The target was the HTH cro/C1-type domain-containing protein from Proteus.

Target sequence: MKNKKKKIDIKIGHFIRQRRLVLGLNGKDLAEKLNLSQQQISRYERGECSFSFYTLILFLKALDEDINNYIKCFDFESYLNN

Starting nanobody, numbered sequentially along its chain: QVQLQESGGGLVQPGGSLRLSCAASGDVSSLIFQGWYRQSPGKQRELVATISSEDITNHVYSVKGRFTISRENAKNAWYLQMNSLKPEDTGVYYCHAITRSEKNSWGQGTQVTVSS

This is the structural model for those sequences.
């Protein structure tokens, strides 16, 4: 259980970081959009914080992504079948 | 700076396979993300797959189970194995990298055409 949750948090965090970097946003830019600190952004991106559904939507909106595109970019079944 | 060169594109029938390769040169020790994007005519460039320096991969759902990204650090190369190709996979495929200094690098693109 714990290892699967950590793997999901890491995968989501790395996706968020990759998308931020493709957009050319630094951590400060994303932090300002989300009213978070740069340290909190870094922790989410490294998978050290779990994403609530609400928080994930806020991140996706800040990255100009919708929830449907996010679902298309994740293979949730591979995590469940581990 | 990092320079990227794709190879392996071509014309293939539906159901066929191709393997794309990306060779990186220059300051290759600084890469933190490698990936593949594609662009179909009249559409925006879209993510296909990524791999991080910690070997965390992400694939878009439309290629799940058919495409696999991999990396060969000794050769400064990464690959996209494309199986069970569909006409919808037709497009220009670009390799992509992000450096530790957070700069994006792109290849020039290789054409993949899936047609009967």
């Amino acid at each position: 259980m714990k290892n699967k949750k950590k793997k999901i948090d890491i995968k989501i965090g790395h996706f968020i970081r990759q998308r931020r970097l493709v957009l050319g946003l630094n951590g400060k830019d994303l932090a300002e959009k989300l009213n978070l600190s740069q340290q909190q952004i870094s922790r989410y991106e490294r998978g050290e914080c779990s994403f609530s559904f609400y928080t994930l939507i806020l991140f996706l909106k800040a990255l100009d992504e919708d929830i449907n595109n996010y679902i298309k970019c994740f293979d949730f079944e591979s995590y469940l079948n581990n | 700076q990092v320079q990227l060169q794709e190879s392996g594109g071509g014309l293939v029938q539906p159901g066929g396979s191709l393997r794309l390769s990306c060779a990186a040169s220059g300051d290759v020790s600084s890469l933190i993300f490698q990936g593949w994007y594609r662009q179909s005519p009249g559409k925006q460039r879209e993510l296909v797959a990524t791999i991080s320096s910690e070997d965390i991969t992400n694939h878009v759902y439309s290629v799940k189970g058919r495409f696999t990204i991999s990396r060969e650090n000794a050769k400064n190369a990464w690959y996209l194995q494309m199986n069970s190709l569909k006409p919808e996979d037709t497009g220009v495929y670009y390799c992509h990298a992000i450096t530790r200094s957070e700069k994006n690098s792109w290849g020039q693109g290789t054409q993949v055409t899936v047609s009967s």

All structures were computed, as was every verdict on whether a mutation strengthened, weakened or maintained binding; nothing was measured.

The first candidate, I32T in the binder's CDR1, was predicted to be tolerated. Isoleucine had only grazed target R17 and L21, and threonine made no lasting contact, so there was probably little to lose. The starting nanobody remained the working design.

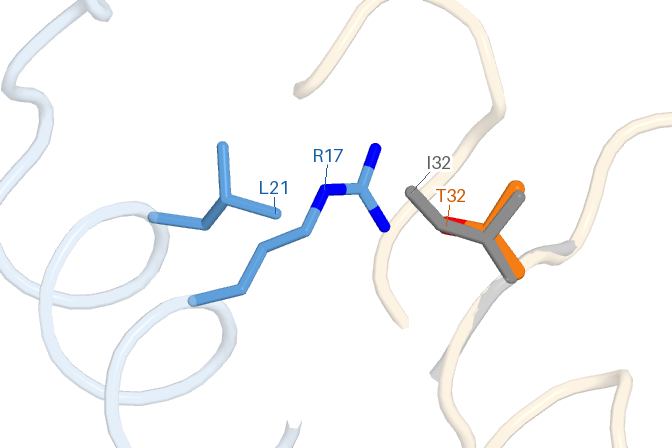
I32T is shown with the old side chain in gray, the new one in orange, and target R17 and L21 in blue. Only one of the repeated predictions is pictured each time, with dashes for its possible hydrogen bonds; the description keeps to bonds found in a majority of the models.

E102F, in CDR3, left predicted binding about the same and was not kept. Glutamate had formed a salt bridge with target R20 and rested against L21. Phenylalanine retained only the L21 contact, suggesting that the salt bridge was dispensable.

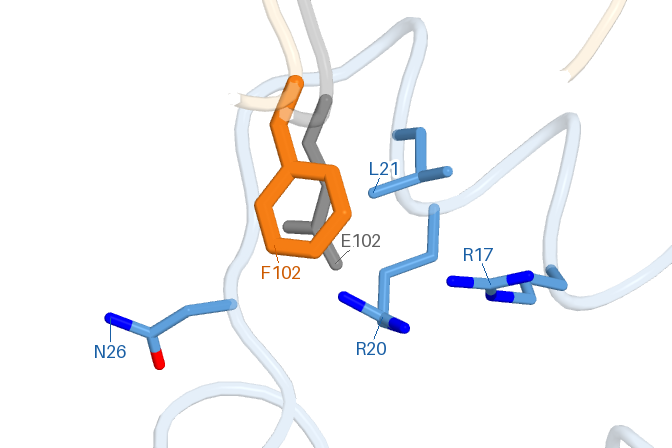
E102F is shown with target R17, R20, L21 and N26.

With H59Y in CDR2, predicted binding was stronger, and this candidate became the working design. Histidine had brushed target C73 and F74, while tyrosine brushed only C73. These marginal contacts did not explain the gain.

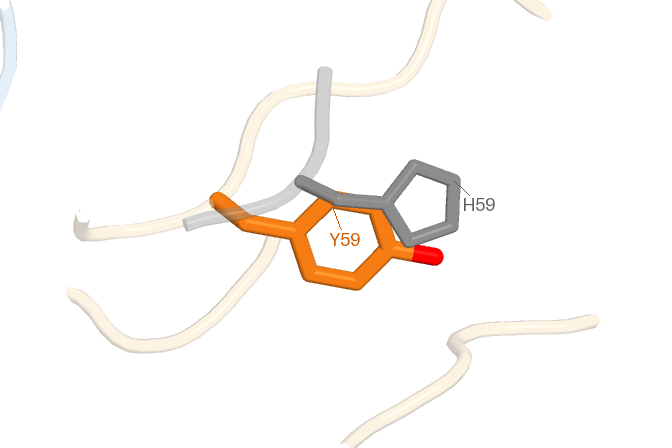
H59Y is shown with no target residue close enough to be drawn.

Y59R was inferior by the score, so tyrosine stayed. Arginine exchanged the light touch on target C73 for a salt bridge with D75. An exposed charge pair may repay little of the cost of displacing water and ordering a flexible side chain.

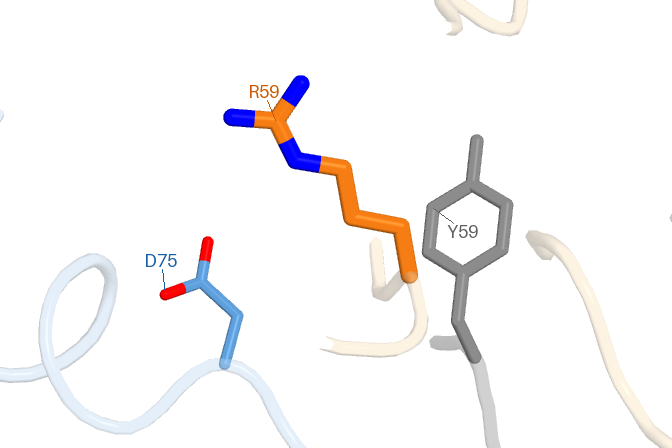
Y59R is shown with target D75.

The CDR1 mutation F33H was predicted to be severely damaging and was discarded. Phenylalanine had lain across H14, R17, Q18 and L21 on a target helix, whereas the histidine variant could not be placed reliably. A smaller, more polar ring may have covered this patch poorly.

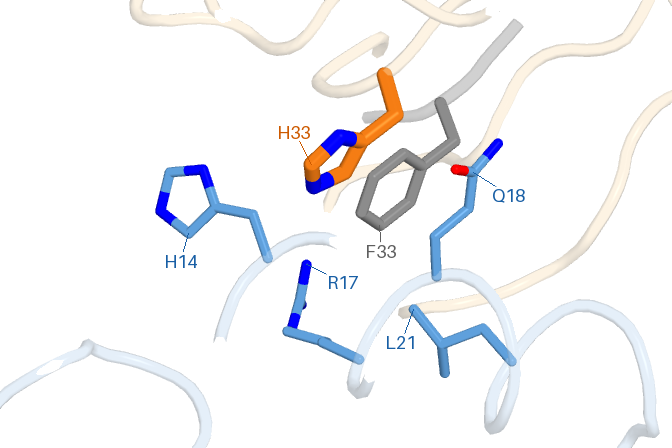
F33H is shown with target H14, R17, Q18 and L21.

N58M, in CDR2, scored about level with the working design and was not adopted. Asparagine had hydrogen-bonded to the backbone of target K11 and touched F15. Methionine lost the bond but lay against both residues, perhaps trading polar contact for nonpolar contact of similar value.

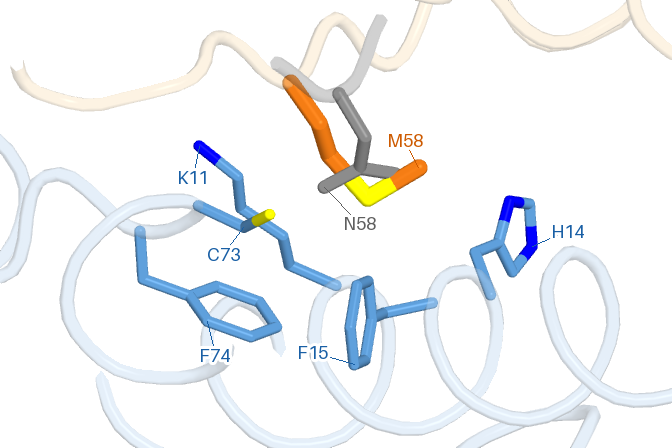
N58M is shown with target K11, H14, F15, C73 and F74.

Predicted binding was far weaker with E102L, which was rejected. Glutamate had leaned on target L21 in the working design, but the leucine variant yielded no trustworthy arrangement. Since phenylalanine had been tolerated here, loss of charge alone could not account for the result.

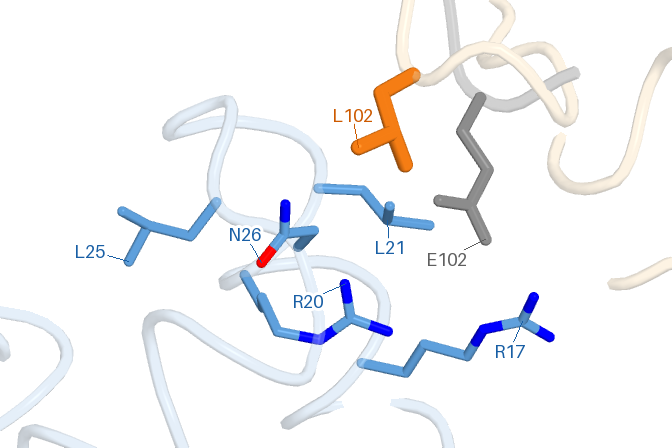
E102L is shown with target R17, R20, L21, L25 and N26.

N58R/E102G was far inferior by the score and was dropped. It replaced the asparagine that met target K11 and F15 and the glutamate that met target L21. The new complex was too uncertain for its contacts to be read, and neither mutation could be blamed separately.

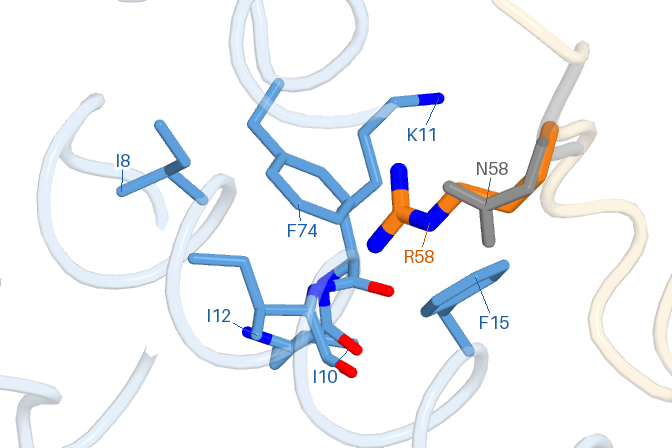
N58R is shown with target I8, I10, K11, I12, F15 and F74, with the variant laid onto the earlier design's pose.

F33Y/T57H, spanning CDR1 and CDR2, was predicted to be tolerated, leaving the working design unchanged. Tyrosine preserved the ring's contacts with target H14, R17, Q18 and L21 and added hydrogen bonding to H14, although binder S52 lost its own bond to that histidine. Binder position 57 still bonded to target K11 through its backbone, an interaction that need not depend on the side chain.

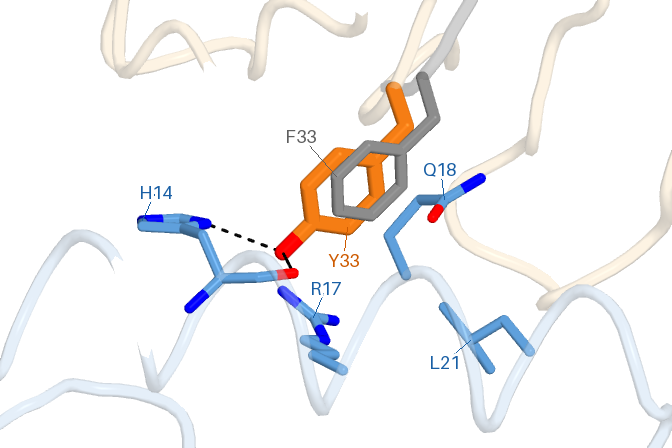
F33Y is shown with target H14, R17, Q18 and L21.

F33D made predicted binding much weaker and was set aside. Aspartate formed a salt bridge with target R17 but gave up the ring's broad coverage of the helix. Hydrogen bonds from binder Y37 and S52 to target R19 and H14, respectively, also disappeared. Complementary charge apparently could not replace a large aromatic surface.

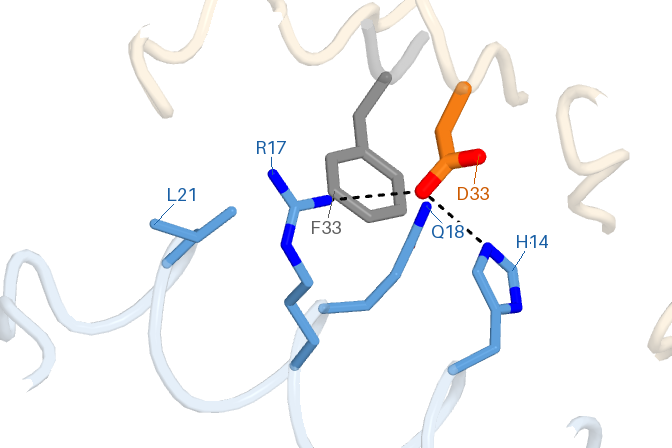
F33D is shown with target H14, R17, Q18 and L21.

S53D, in CDR2, was predicted to be advantageous and joined H59Y in the working design. Neither serine nor aspartate held a steady contact with the target, but the neighboring binder residue S52 now nestled against target H14. The benefit may have been indirect, arising from loop shape or from longer-range attraction to the target's basic helix.

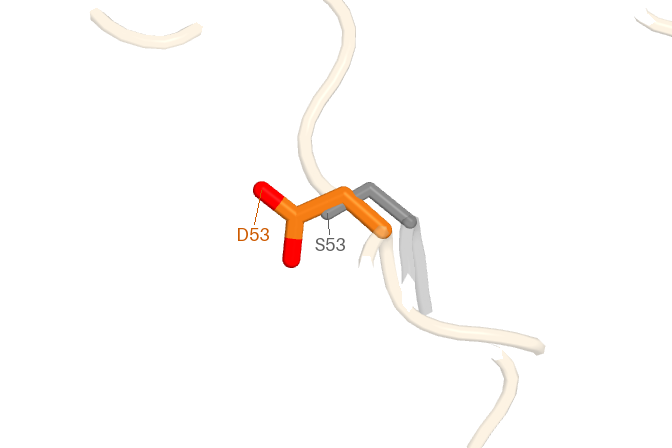
S53D is shown with no target residue near enough to be drawn.

Y59F/E102R made little difference to predicted binding and was not carried forward. Phenylalanine skimmed target Y70 and C73, as tyrosine did in the working design, and arginine kept glutamate's contact with target L21. In this pairing, neither the tyrosine hydroxyl nor the negative charge seemed necessary.

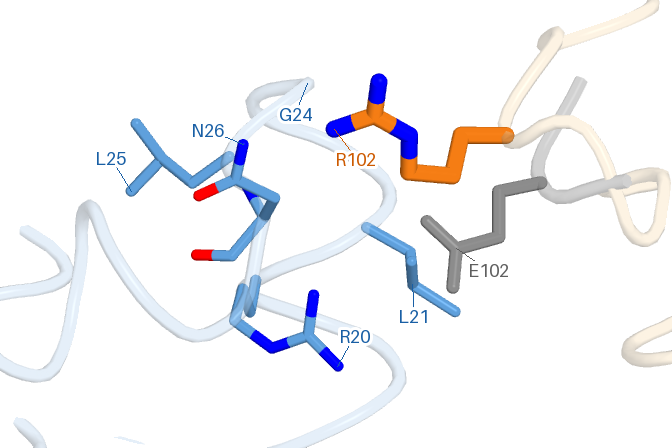
E102R is shown with target R20, L21, G24, L25 and N26.

By the score, F33S was far inferior, and phenylalanine was retained. Where the ring had spanned target H14, R17, Q18 and L21, serine scarcely reached Q18. Binder S52 and N58 also lost their hydrogen bonds to the target, suggesting that the large CDR1 ring helped to seat CDR2.

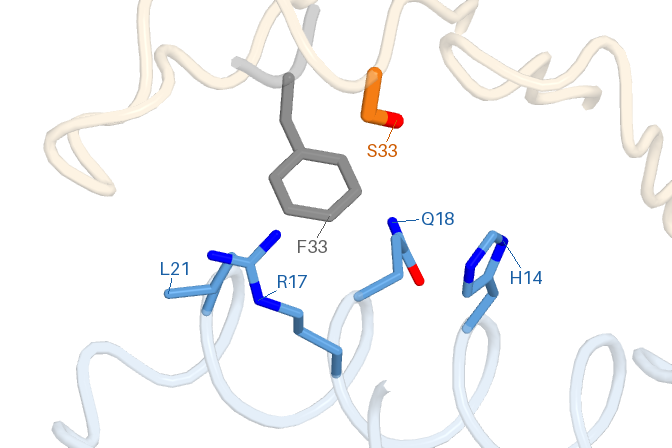
F33S is shown with target H14, R17, Q18 and L21.

S52Q, in CDR2, was predicted to be highly damaging and was not kept. Like serine, glutamine touched and hydrogen-bonded to target H14. However, binder E54 and I56 lost contact with that histidine, and binder F33 parted from target L21. The longer side chain may have disturbed the surrounding fit, despite new salt bridges elsewhere.

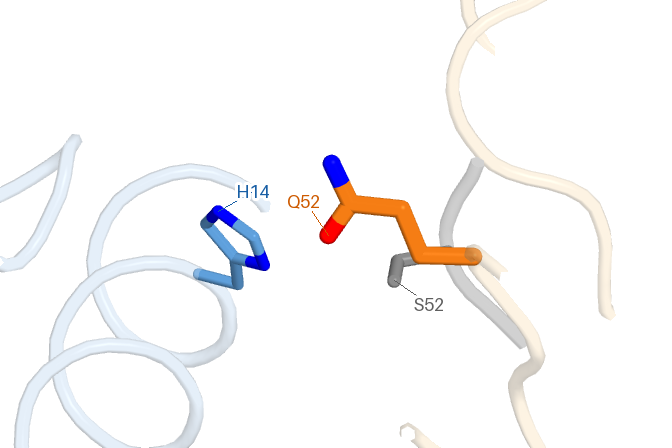
S52Q is shown with target H14, with the old binder laid onto the new pose.

For N58L/E102R, predicted binding was much weaker, and the working design stood. Leucine lay against target K11 and F15 without asparagine's backbone hydrogen bond. Arginine reached beyond target L21 to G24, L25 and N26, bonding to the G24 backbone, while binder F33 and S52 lost their packing against target H14. The earlier tolerance of E102R cast suspicion on leucine or on the combination, but N58L was not tested alone.

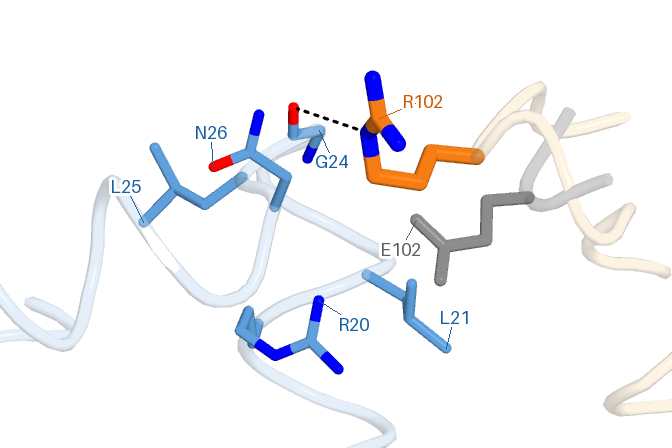
E102R is shown with target R20, L21, G24, L25 and N26.

The CDR2 mutation E54I scored far below the working design and was rejected. Isoleucine met target H14 just as glutamate had, but binder F33 and S52 no longer packed against that residue, and binder N58 left target F15. A branched, uncharged side chain may have shifted the loop or reduced its attraction to the basic helix.

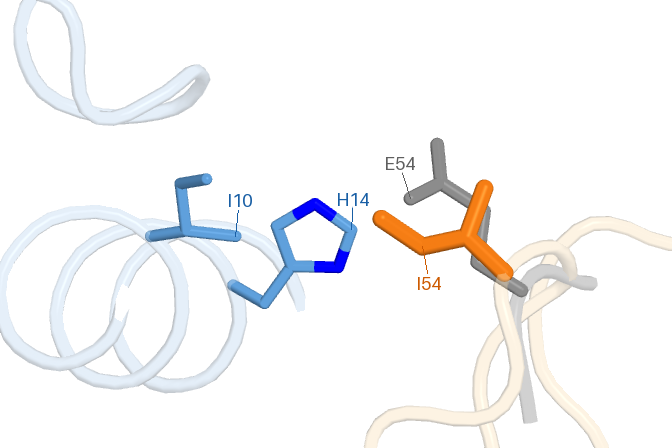
E54I is shown with target I10 and H14.

I98T, in CDR3, was predicted to be very damaging, so isoleucine stayed. Both side chains touched target L21, although threonine offered less nonpolar surface. Farther away, binder V60 lost contact with target N69 and Y70, and binder Y61 lost a backbone hydrogen bond to target N69, hinting at a wider change in fit.

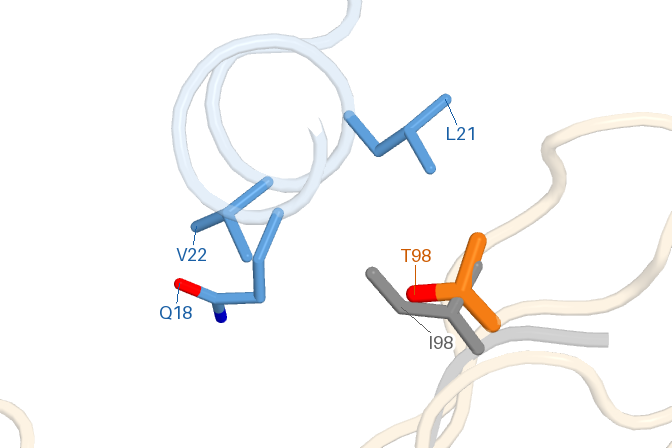
I98T is shown with target Q18, L21 and V22.

I98M gave far weaker predicted binding and was discarded. No dependable placement emerged to show what became of the contact with target L21. Because methionine is also hydrophobic, the position may have required isoleucine's compact, branched shape as well as its nonpolar character.

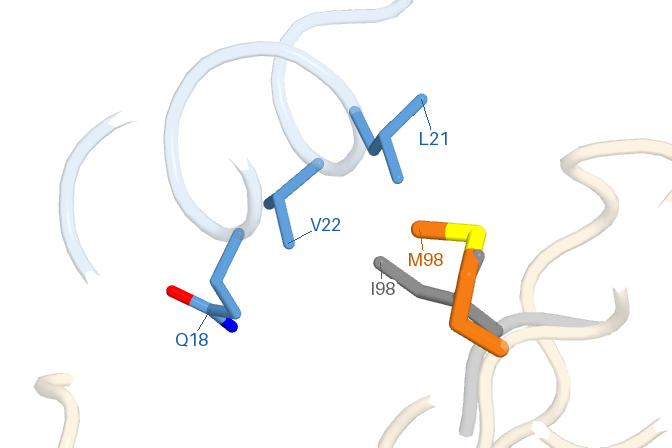
I98M is shown with target Q18, L21 and V22.

I56V/N58F, both in CDR2, was superior by the score and became the working design. Valine kept isoleucine's contacts with target I10, K11 and H14. Phenylalanine gave up the bond to the target K11 backbone but extended from F15 to Y70, C73 and F74. Binder T57 and K64 gained hydrogen bonds to target K11 and C73, respectively, while framework contacts with target N69 and Y70 were lost. The ring's fit against a largely aromatic cluster was a plausible source of the gain, although the two mutations were not separated.

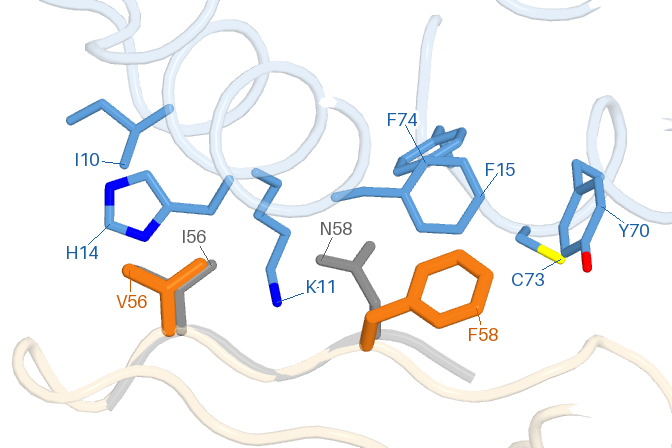
I56V/N58F is shown with target I10, K11, H14, F15, Y70, C73 and F74.

The best design overall carried S53D/I56V/N58F/H59Y. Its predicted binding was far stronger than that of the starting nanobody, and its interface was modelled with confidence.

Final sequence: QVQLQESGGGLVQPGGSLRLSCAASGDVSSLIFQGWYRQSPGKQRELVATISDEDVTFYVYSVKGRFTISRENAKNAWYLQMNSLKPEDTGVYYCHAITRSEKNSWGQGTQVTVSS

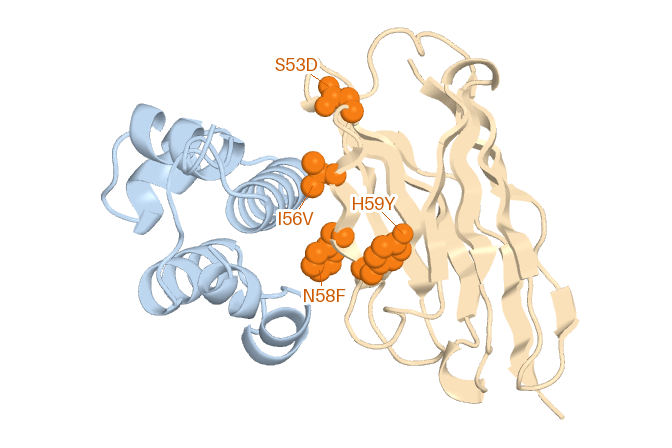
The final complex is shown with the target in pale blue, the binder in pale orange, and the side chains that differ from the start as orange spheres.

The predictions favored a binder that covered the target helix from I10 to L21 and reached the adjoining patch at Y70, C73 and F74. On the binder, this meant a large aromatic ring at position 33 across the helix, a small serine at 52 bonding to target H14, and isoleucine at 98 against target L21. Valine at 56 with phenylalanine at 58 was the best pairing tried for bridging the helix and the patch. Acidic residues at 53 and 54 and a six-membered aromatic ring at 59 were also favored, for less evident reasons. Binder Y37, T57 and N104 supplied hydrogen bonds along the helix, supported by framework contacts from L47, T50, Y61 and K64.

The predictions argued against histidine, aspartate or serine at binder position 33, glutamine at 52, isoleucine at 54, arginine at 59, and threonine or methionine at 98. Position 102 accepted some replacements but not leucine, and the pairs containing arginine or leucine at 58 fared poorly. Added salt bridges did not rescue candidates that lost packing along the helix, so the predictions favored preserving that close fit first and extending it where possible.